User: The target is the flagellar secretion chaperone FliS from Curvibacter.

Target sequence: MFTPVSTRAASAYQRVGVETSITGADPHQLVVLLFDGLLDSLSKVSGAMRRGDIQEKSRYLNKAIQILQDGLRGVLNEKEGGDVAKNLDSLYSYAVFELTKANLSNSPEAVQSVIELIRPVAEAWKAIRPQTR

Starting minibinder sequence: SLDDELDEMFDFLEKRGIIDISPSRKKALKKGFKKNPKSLVIFIALIEHNSGVKFPKKFVKVLEALEDVIDQSDENHDETKKQVKKLKKKFKKN

Predicted starting complex, target first:
């Protein structure tokens, strides 16, 4: 099995959309895509829990945590963002903690609580015009 | 009510071109803010950061309505209440 780690890492970053320098996509749109991917993955975790599908649950839970930790937290600019960046980082860390608890209890309801925590922030981001004056 | 105060805030932001929200998304946002008060604090912070807008003093009413929602909640919102108090002081100085 031959898979160059450095080439796959670069491709994975581009596919996940964590790089804001990707040609043809602005930073605002990339964050929108990360939120949409997160909410989609969480919905799939909830469904897998109800079906008892442990492999699908683990797959989409890992994806959701990756989006939170590497994607959304990874694009925070604490120097420029100040209190906003701290508030978002705290929210994302709390979401990861709550998802870990939901996984241990196998609770679709706990996953739904995380969805409802994230959804208003995702909608707020989508509502804001990309070029502020 | 929080709903009414939020509608006034959305109108303020829309008239300035800061946000663009369909009516159905406004309903979803208001429902989400009531369920998760921290989310409104984050929404306000995002708006201020990205637009530079200074919310007029009249929007202290939004924050007071959010405090009422928090006080009726069974959940611990101590950090959120601290952030709301900080925002109220900021809005009063605007």
């Amino acid at each position: 099995m031959f898979t160059p780690v450095s080439t796959r890492a670069a491709s994975a970053y581009q596919r996940v959309g964590v790089e804001t320098s990707i040609t043809g996509a602005d930073p605002h749109q990339l964050v929108v895509l990360l939120f949409d991917g997160l909410l989609d993955s969480l919905s799939k975790v909830s469904g897998a829990m109800r079906r008892g599908d442990i492999q699908e649950k683990s797959r989409y839970l890992n994806k959701a945590i990756q989006i939170l930790q590497d994607g959304l937290r990874g694009v925070l600019n604490e120097k420029e963002g100040g209190d906003v960046a701290k508030n978002l980082d705290s929210l994302y860390s709390y979401a990861v903690f709550e998802l870990t608890k939901a996984n241990l209890s196998n609770s679709p309801e706990a996953v739904q609580s995380v969805i409802e925590l994230i959804r208003p922030v995702a909608e707020a981001w989508k509502a804001i015009r990309p070029q502020t004056r | 009510s929080l709903d009414d105060e939020l509608d006034e805030m959305f109108d303020f932001l829309e008239k300035r071109g800061i946000i663009d929200i369909s009516p159905s998304r406004k309903k979803a946002l208001k429902k989400g803010f009531k369920k998760n008060p921290k989310s409104l604090v984050i929404f306000i912070a995002l708006i201020e950061h990205n637009s530079g807008v200074k919310f007029p003093k009249k929007f202290v009413k939004v924050l007071e309505a959010l405090e009422d929602v928090i006080d009726q909640s069974d959940e611990n919102h101590d950090e959120t209440k601290k952030q709301v108090k900080k925002l109220k002081k900021k809005f009063k100085k605007n």

All structures and binding changes here are computational predictions rather than observations.

The binder's loop residue Asp20 makes a backbone-to-backbone hydrogen bond with target Ala127. For the D20I mutant, which way does binding move?

Expert: Neither way: predicted binding stays about the same. Ile20 keeps the hydrogen bond and adds contact with target Arg129. A backbone bond probably depends little on the side chain. The starting design remains the template.

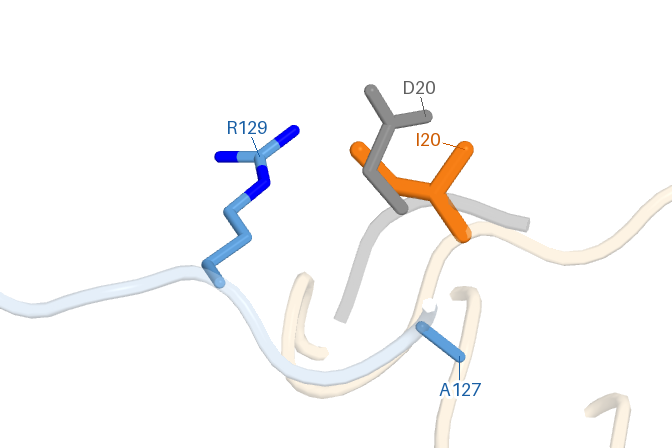
D20I beside target Ala127 and Arg129, with the old side chain gray, the new one orange and target residues blue. The close-ups each come from a single predicted structure, whose polar contacts are dashed; the text goes by what most predictions agree on, which may be fewer bonds.

User: Arg25, in binder helix 2, forms a salt bridge with target Glu123. Would you expect R25Y to destabilise the complex?

Expert: Yes, the complex is predicted to be greatly destabilised. No reliable pose emerges, so the new contacts are unknown. Losing the positive charge opposite Glu123 and adding a rigid ring may both hurt.

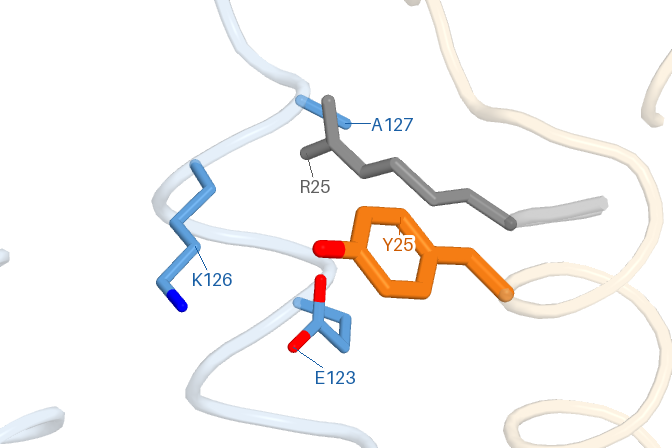
R25Y with target Glu123, Lys126 and Ala127.

User: Asn50, in binder helix 3, rests against target Ile128. Judge N50P: does binding drop?

Expert: Yes, predicted binding drops sharply, and the binder cannot be placed with confidence. Proline lacks the backbone NH needed for helical hydrogen bonding, so it probably distorts helix 3.

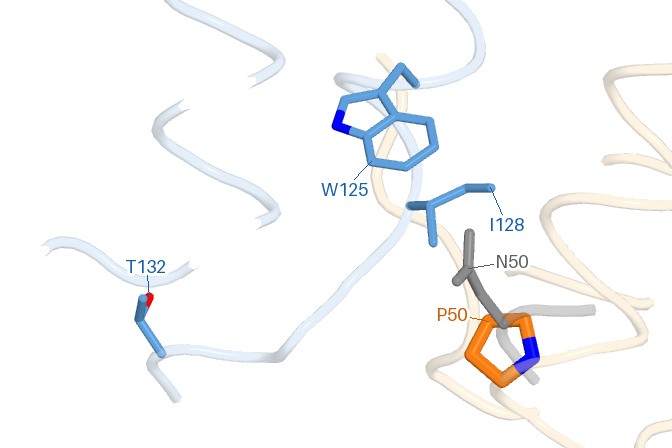
N50P with target Trp125, Ile128 and Thr132.

User: Ala45, in binder helix 3, only grazes target Val84. In which direction does A45Q move binding?

Expert: Upward: predicted binding improves greatly. Gln45 lies against Val84 and hydrogen-bonds to target Asn87, although binder Ser39 loses its bond to the backbone of target Leu117. The longer side chain seems to span a gap, offering methylenes to the valine and an amide to the asparagine. This mutant becomes the template.

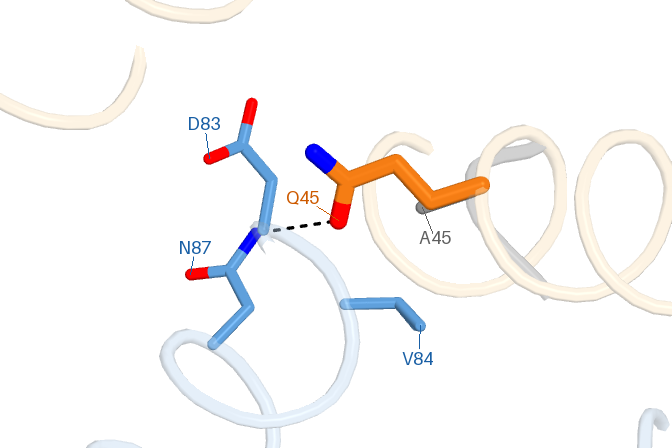
A45Q with target Asp83, Val84 and Asn87.

User: In this template, binder Arg25 leans on target Glu123 and pairs with its charge, close to the positive target Lys126. Would R25W destabilise the complex?

Expert: Yes, severe destabilisation is predicted, with no dependable pose. As with tyrosine, a bulky aromatic probably fits poorly on this charged patch and cannot replace the salt bridge.

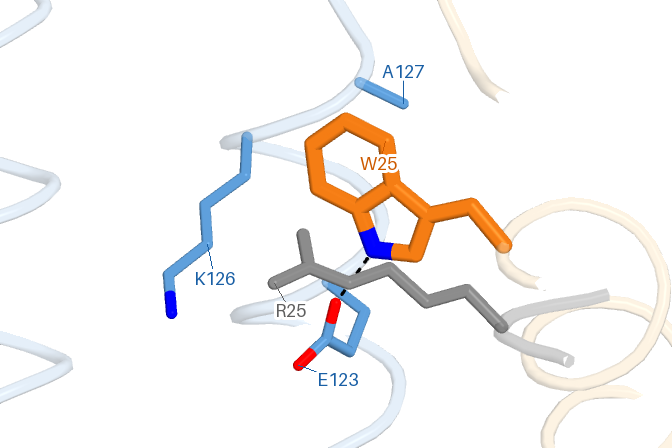
R25W with target Glu123, Lys126 and Ala127.

User: Binder Asn50 now only brushes target Ile128 and Gln131. Does binding drop with N50G?

Expert: Yes, it is predicted to drop. Gly50 retains just a faint contact with Gln131, and a new salt bridge between binder Lys35 and target Glu116 does not compensate. Glycine's flexibility may weaken the helix.

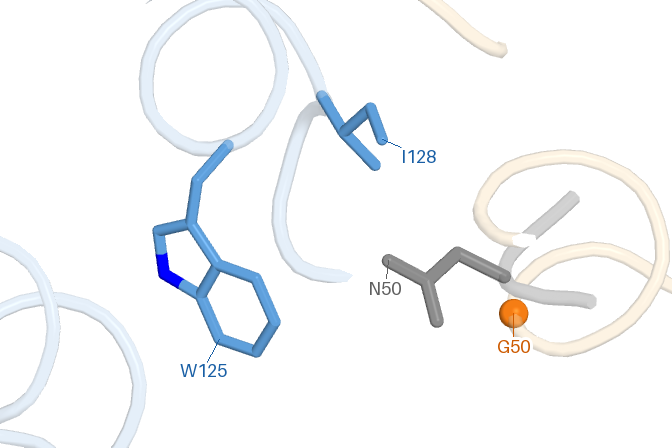
N50G with target Trp125 and Ile128.

User: Gly17, in a binder loop, lightly touches target Arg129. What direction does binding take with G17Q?

Expert: No real change is predicted. Gln17 also hardly reaches Arg129, which suggests that this position is peripheral. Some packing of binder helix 2 against target Pro120 and Glu123 disappears without evident cost. The template is unchanged.

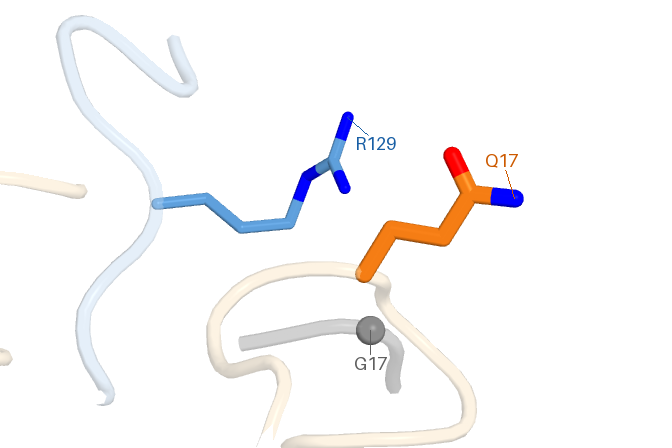
G17Q with target Arg129.

User: Leu46, in binder helix 3, sits against target Val84 and Trp125. Would you expect L46Y to destabilise the complex?

Expert: Yes, the modelled complex is much less stable. Tyr46 keeps both partners and adds target Ile128, so the contacts alone do not explain the loss. Its large ring and polar hydroxyl may suit this hydrophobic site poorly.

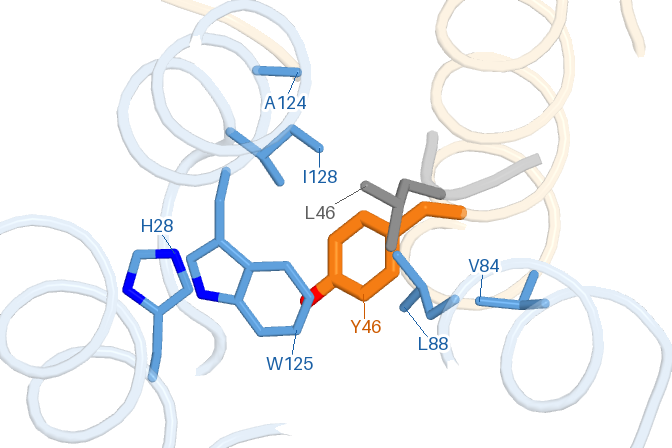
L46Y among target Val84, Leu88, Trp125 and Ile128.

User: Ile42, also in binder helix 3, nestles among target Asn87, Leu88, Leu91 and Val121. Judge I42S: does binding drop?

Expert: Yes, predicted binding drops steeply. Ser42 scarcely reaches the three hydrophobic residues, and binder Asp20 loses its backbone bond to target Ala127. A small polar side chain probably leaves the pocket underfilled, which contacts gained elsewhere cannot offset.

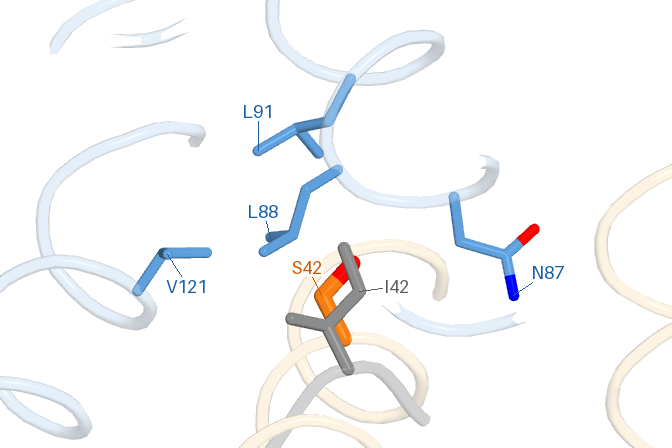
I42S with target Asn87, Leu88, Leu91 and Val121.

User: With binder Ile42 in that same pocket, which way does I42L move binding?

Expert: Downward: predicted binding deteriorates. Leu42 touches the same four target residues, so no lost contact accounts for it. The two side chains are equal in size but branch differently, and the pocket may prefer isoleucine's shape.

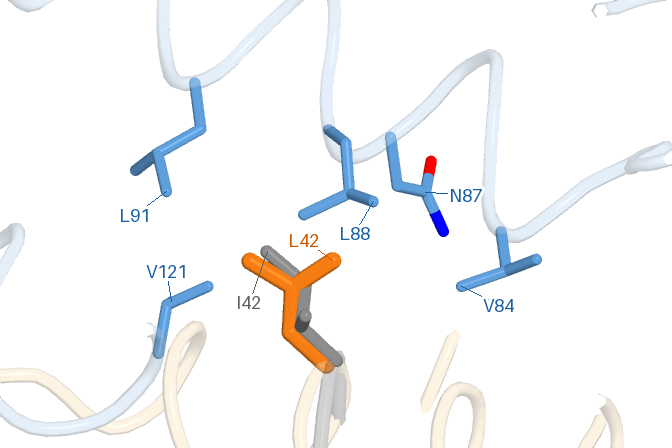
I42L with target Val84, Asn87, Leu88, Leu91 and Val121.

User: The binder's loop residue Ile19 contacts target Ala127. Would I19V destabilise the complex?

Expert: No, the complex is predicted to be stabilised. Val19 touches both Ala127 and target Ile128. Binder Arg25 shifts its packing from target Glu123 to Lys126 and Ala127, and binder Asn36 gains a hydrogen bond to the backbone of target Leu117, while binder Leu29 and Phe33 leave target Pro120. The smaller side chain may let the binder settle differently. I19V joins A45Q in the template.

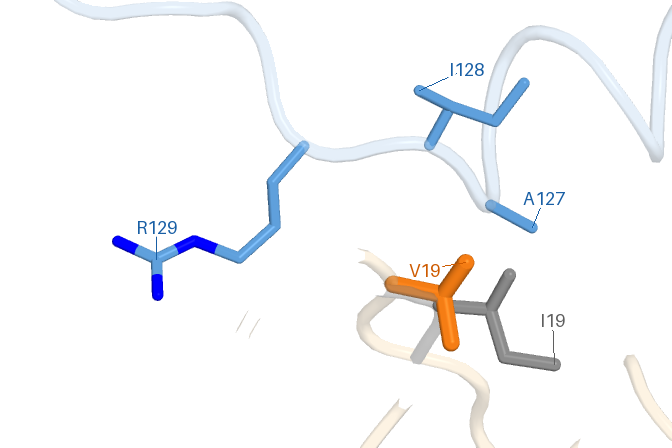
I19V with target Ala127, Ile128 and Arg129.

User: Ser39, in binder helix 3, lies against target Pro120. Judge S39A: does binding drop?

Expert: No, predicted binding climbs. Ala39 keeps that contact, and binder Phe43 now reaches target Ile128. Serine makes no hydrogen bond to the target in this template, so a nonpolar, helix-favoring alanine probably suits the spot better. S39A is carried forward.

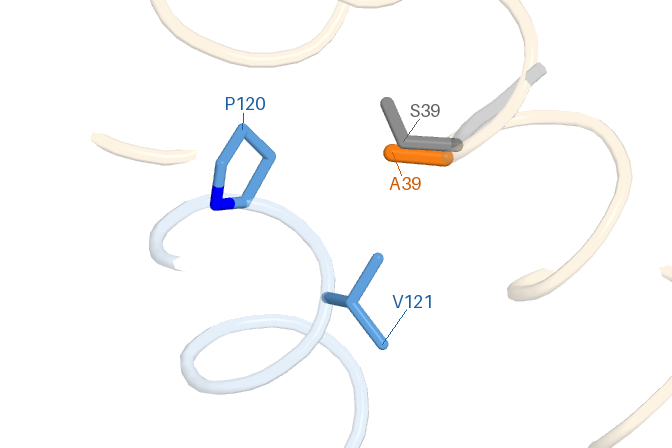
S39A with target Pro120 and Val121.

User: The binder's loop residue Asn36 hydrogen-bonds to the backbone of target Leu117. Which way does binding go with N36H?

Expert: Downward: binding is computed to weaken. His36 touches Leu117 without the hydrogen bond, and the salt bridge from binder Lys35 to target Glu116 is lost. The ring probably cannot reproduce the amide's geometry.

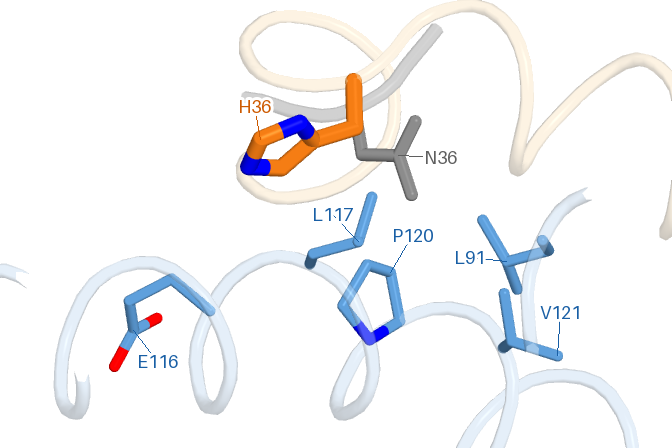
N36H with target Glu116, Leu117 and Pro120.

User: Binder Arg25 now lies along target Lys126 and Ala127 while still pairing with target Glu123. Would you expect R25A to destabilise the complex?

Expert: Yes, the complex is expected to be less stable. Ala25 only skims Glu123, with the salt bridge and packing gone. All three replacements here remove the charge and fare worse, which suggests that it matters, while aromatic bulk may add a further penalty.

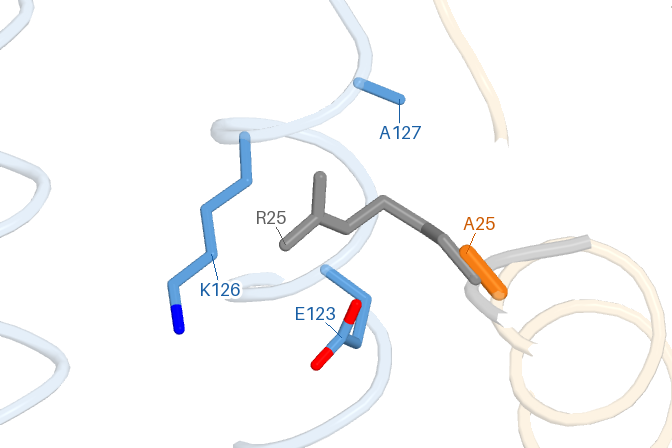
R25A with target Glu123, Lys126 and Ala127.

User: Binder Leu46 currently contacts target Val84, Trp125 and Ile128. Does binding drop with L46P?

Expert: Yes, predicted binding falls a long way. Pro46 has the same neighbors, but binder Val19 loses target Ile128, binder Arg25 loses target Ala127, and binder Lys38 switches its hydrogen bond from target Asn87 to Ser90. Proline probably bends helix 3 and unsettles the wider interface.

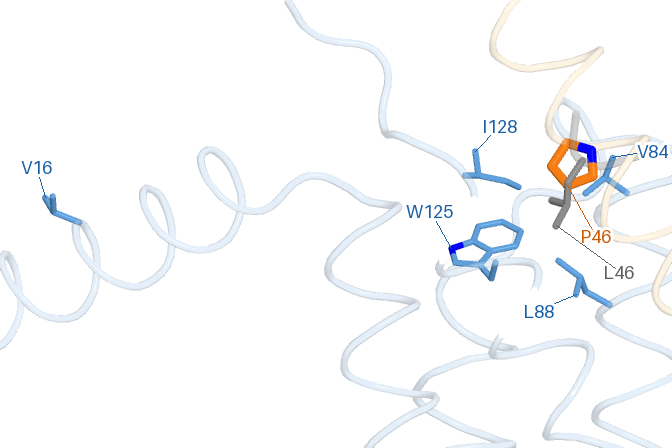
L46P among target Val84, Leu88, Trp125 and Ile128.

User: Binder Ala39 rests on target Pro120. For A39G, what is the direction of any change?

Expert: Downward: predicted binding deteriorates greatly. Gly39 loses Pro120 and only grazes target Val121. Binder Lys35 and Phe43 also lose their respective contacts with target Glu116 and Ile128. Alanine's methyl probably provides both packing and helix stability, consistent with its advantage over serine.

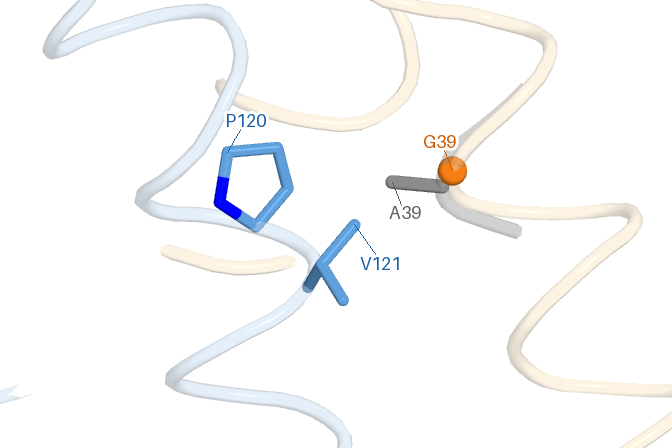
A39G with target Pro120 and Val121.

User: Binder Ile42 now touches target Asn87, Leu88 and Val121. Would I42F destabilise the complex?

Expert: Yes, strong destabilisation is predicted. Phe42 keeps Leu88 and Val121 but trades Asn87 for target Val84 and Ala124. Binder Gln45 loses its contact with Val84, and binder Lys38 its hydrogen bond to Asn87. The ring seems too large for the pocket and may displace its neighbors.

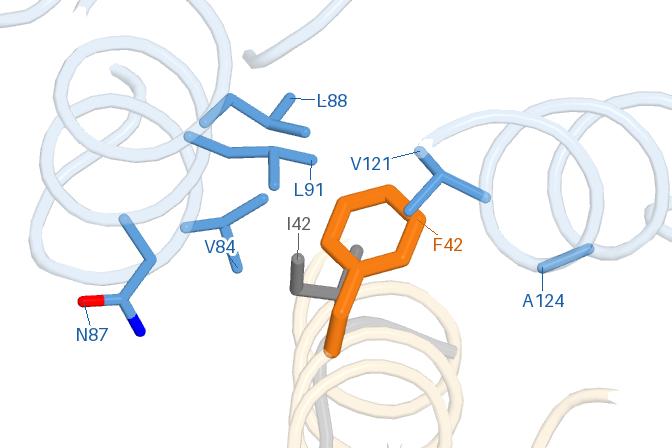
I42F with target Val84, Asn87, Leu88, Val121 and Ala124.

User: Binder Asn50 still makes only glancing contact with target Ile128 and Gln131. Judge N50P on the current template: does binding drop?

Expert: Yes, it is predicted to drop. Pro50 instead contacts target Ser11, outside the usual site, and binder Lys38 loses its bond to target Asn87, suggesting an altered pose. Proline and glycine both do poorly here, so the helical backbone probably matters more than asparagine's contacts.

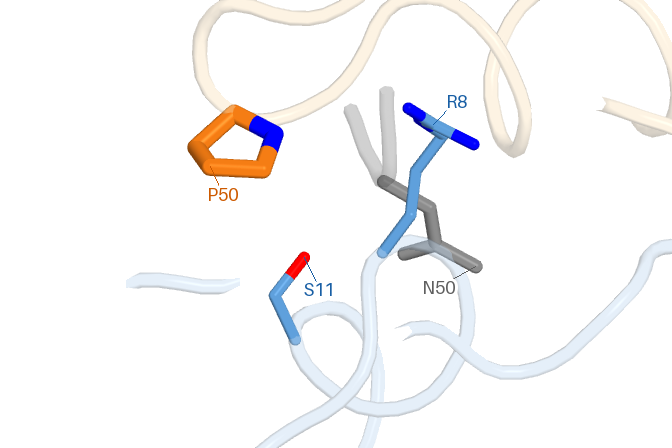
N50P with target Arg8 and Ser11, the old binder laid onto the new pose.

User: Which design is best overall?

Expert: The template carrying A45Q, I19V and S39A is best. It is predicted to bind far better than the start, and its interface is modelled with confidence.

Final sequence: SLDDELDEMFDFLEKRGIVDISPSRKKALKKGFKKNPKALVIFIQLIEHNSGVKFPKKFVKVLEALEDVIDQSDENHDETKKQVKKLKKKFKKN

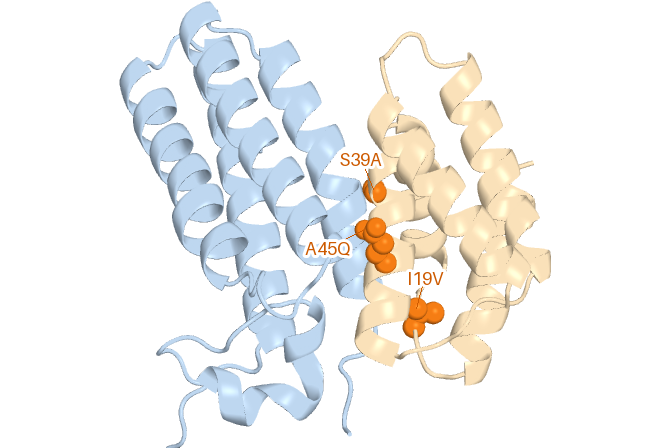
The whole final complex, with the target pale blue, the binder pale orange and side chains that differ from the start as orange spheres.

User: What does this target want from a binder?

Expert: The predictions favor an intact helix 3 with closely fitted nonpolar side chains: alanine at 39 against target Pro120, isoleucine at 42 against target Leu88 and Val121, and leucine at 46 against target Val84, Trp125 and Ile128. Beside them, they favor glutamine at 45, which reaches both Val84 and target Asn87.

Around that core, they favor binder Arg25 opposite target Glu123, binder Asn36 bonded to the backbone of target Leu117, and a compact valine at 19, in the loop whose backbone pairs with target Ala127 and Arg129. Binder positions 17 and 20 each tolerate the one mutation tried.

They argue against aromatics at binder positions 25, 42 and 46, proline at 46 or 50, and glycine at 39 or 50. Alanine at 25, histidine at 36, and serine or even leucine at 42 are also expected to weaken binding.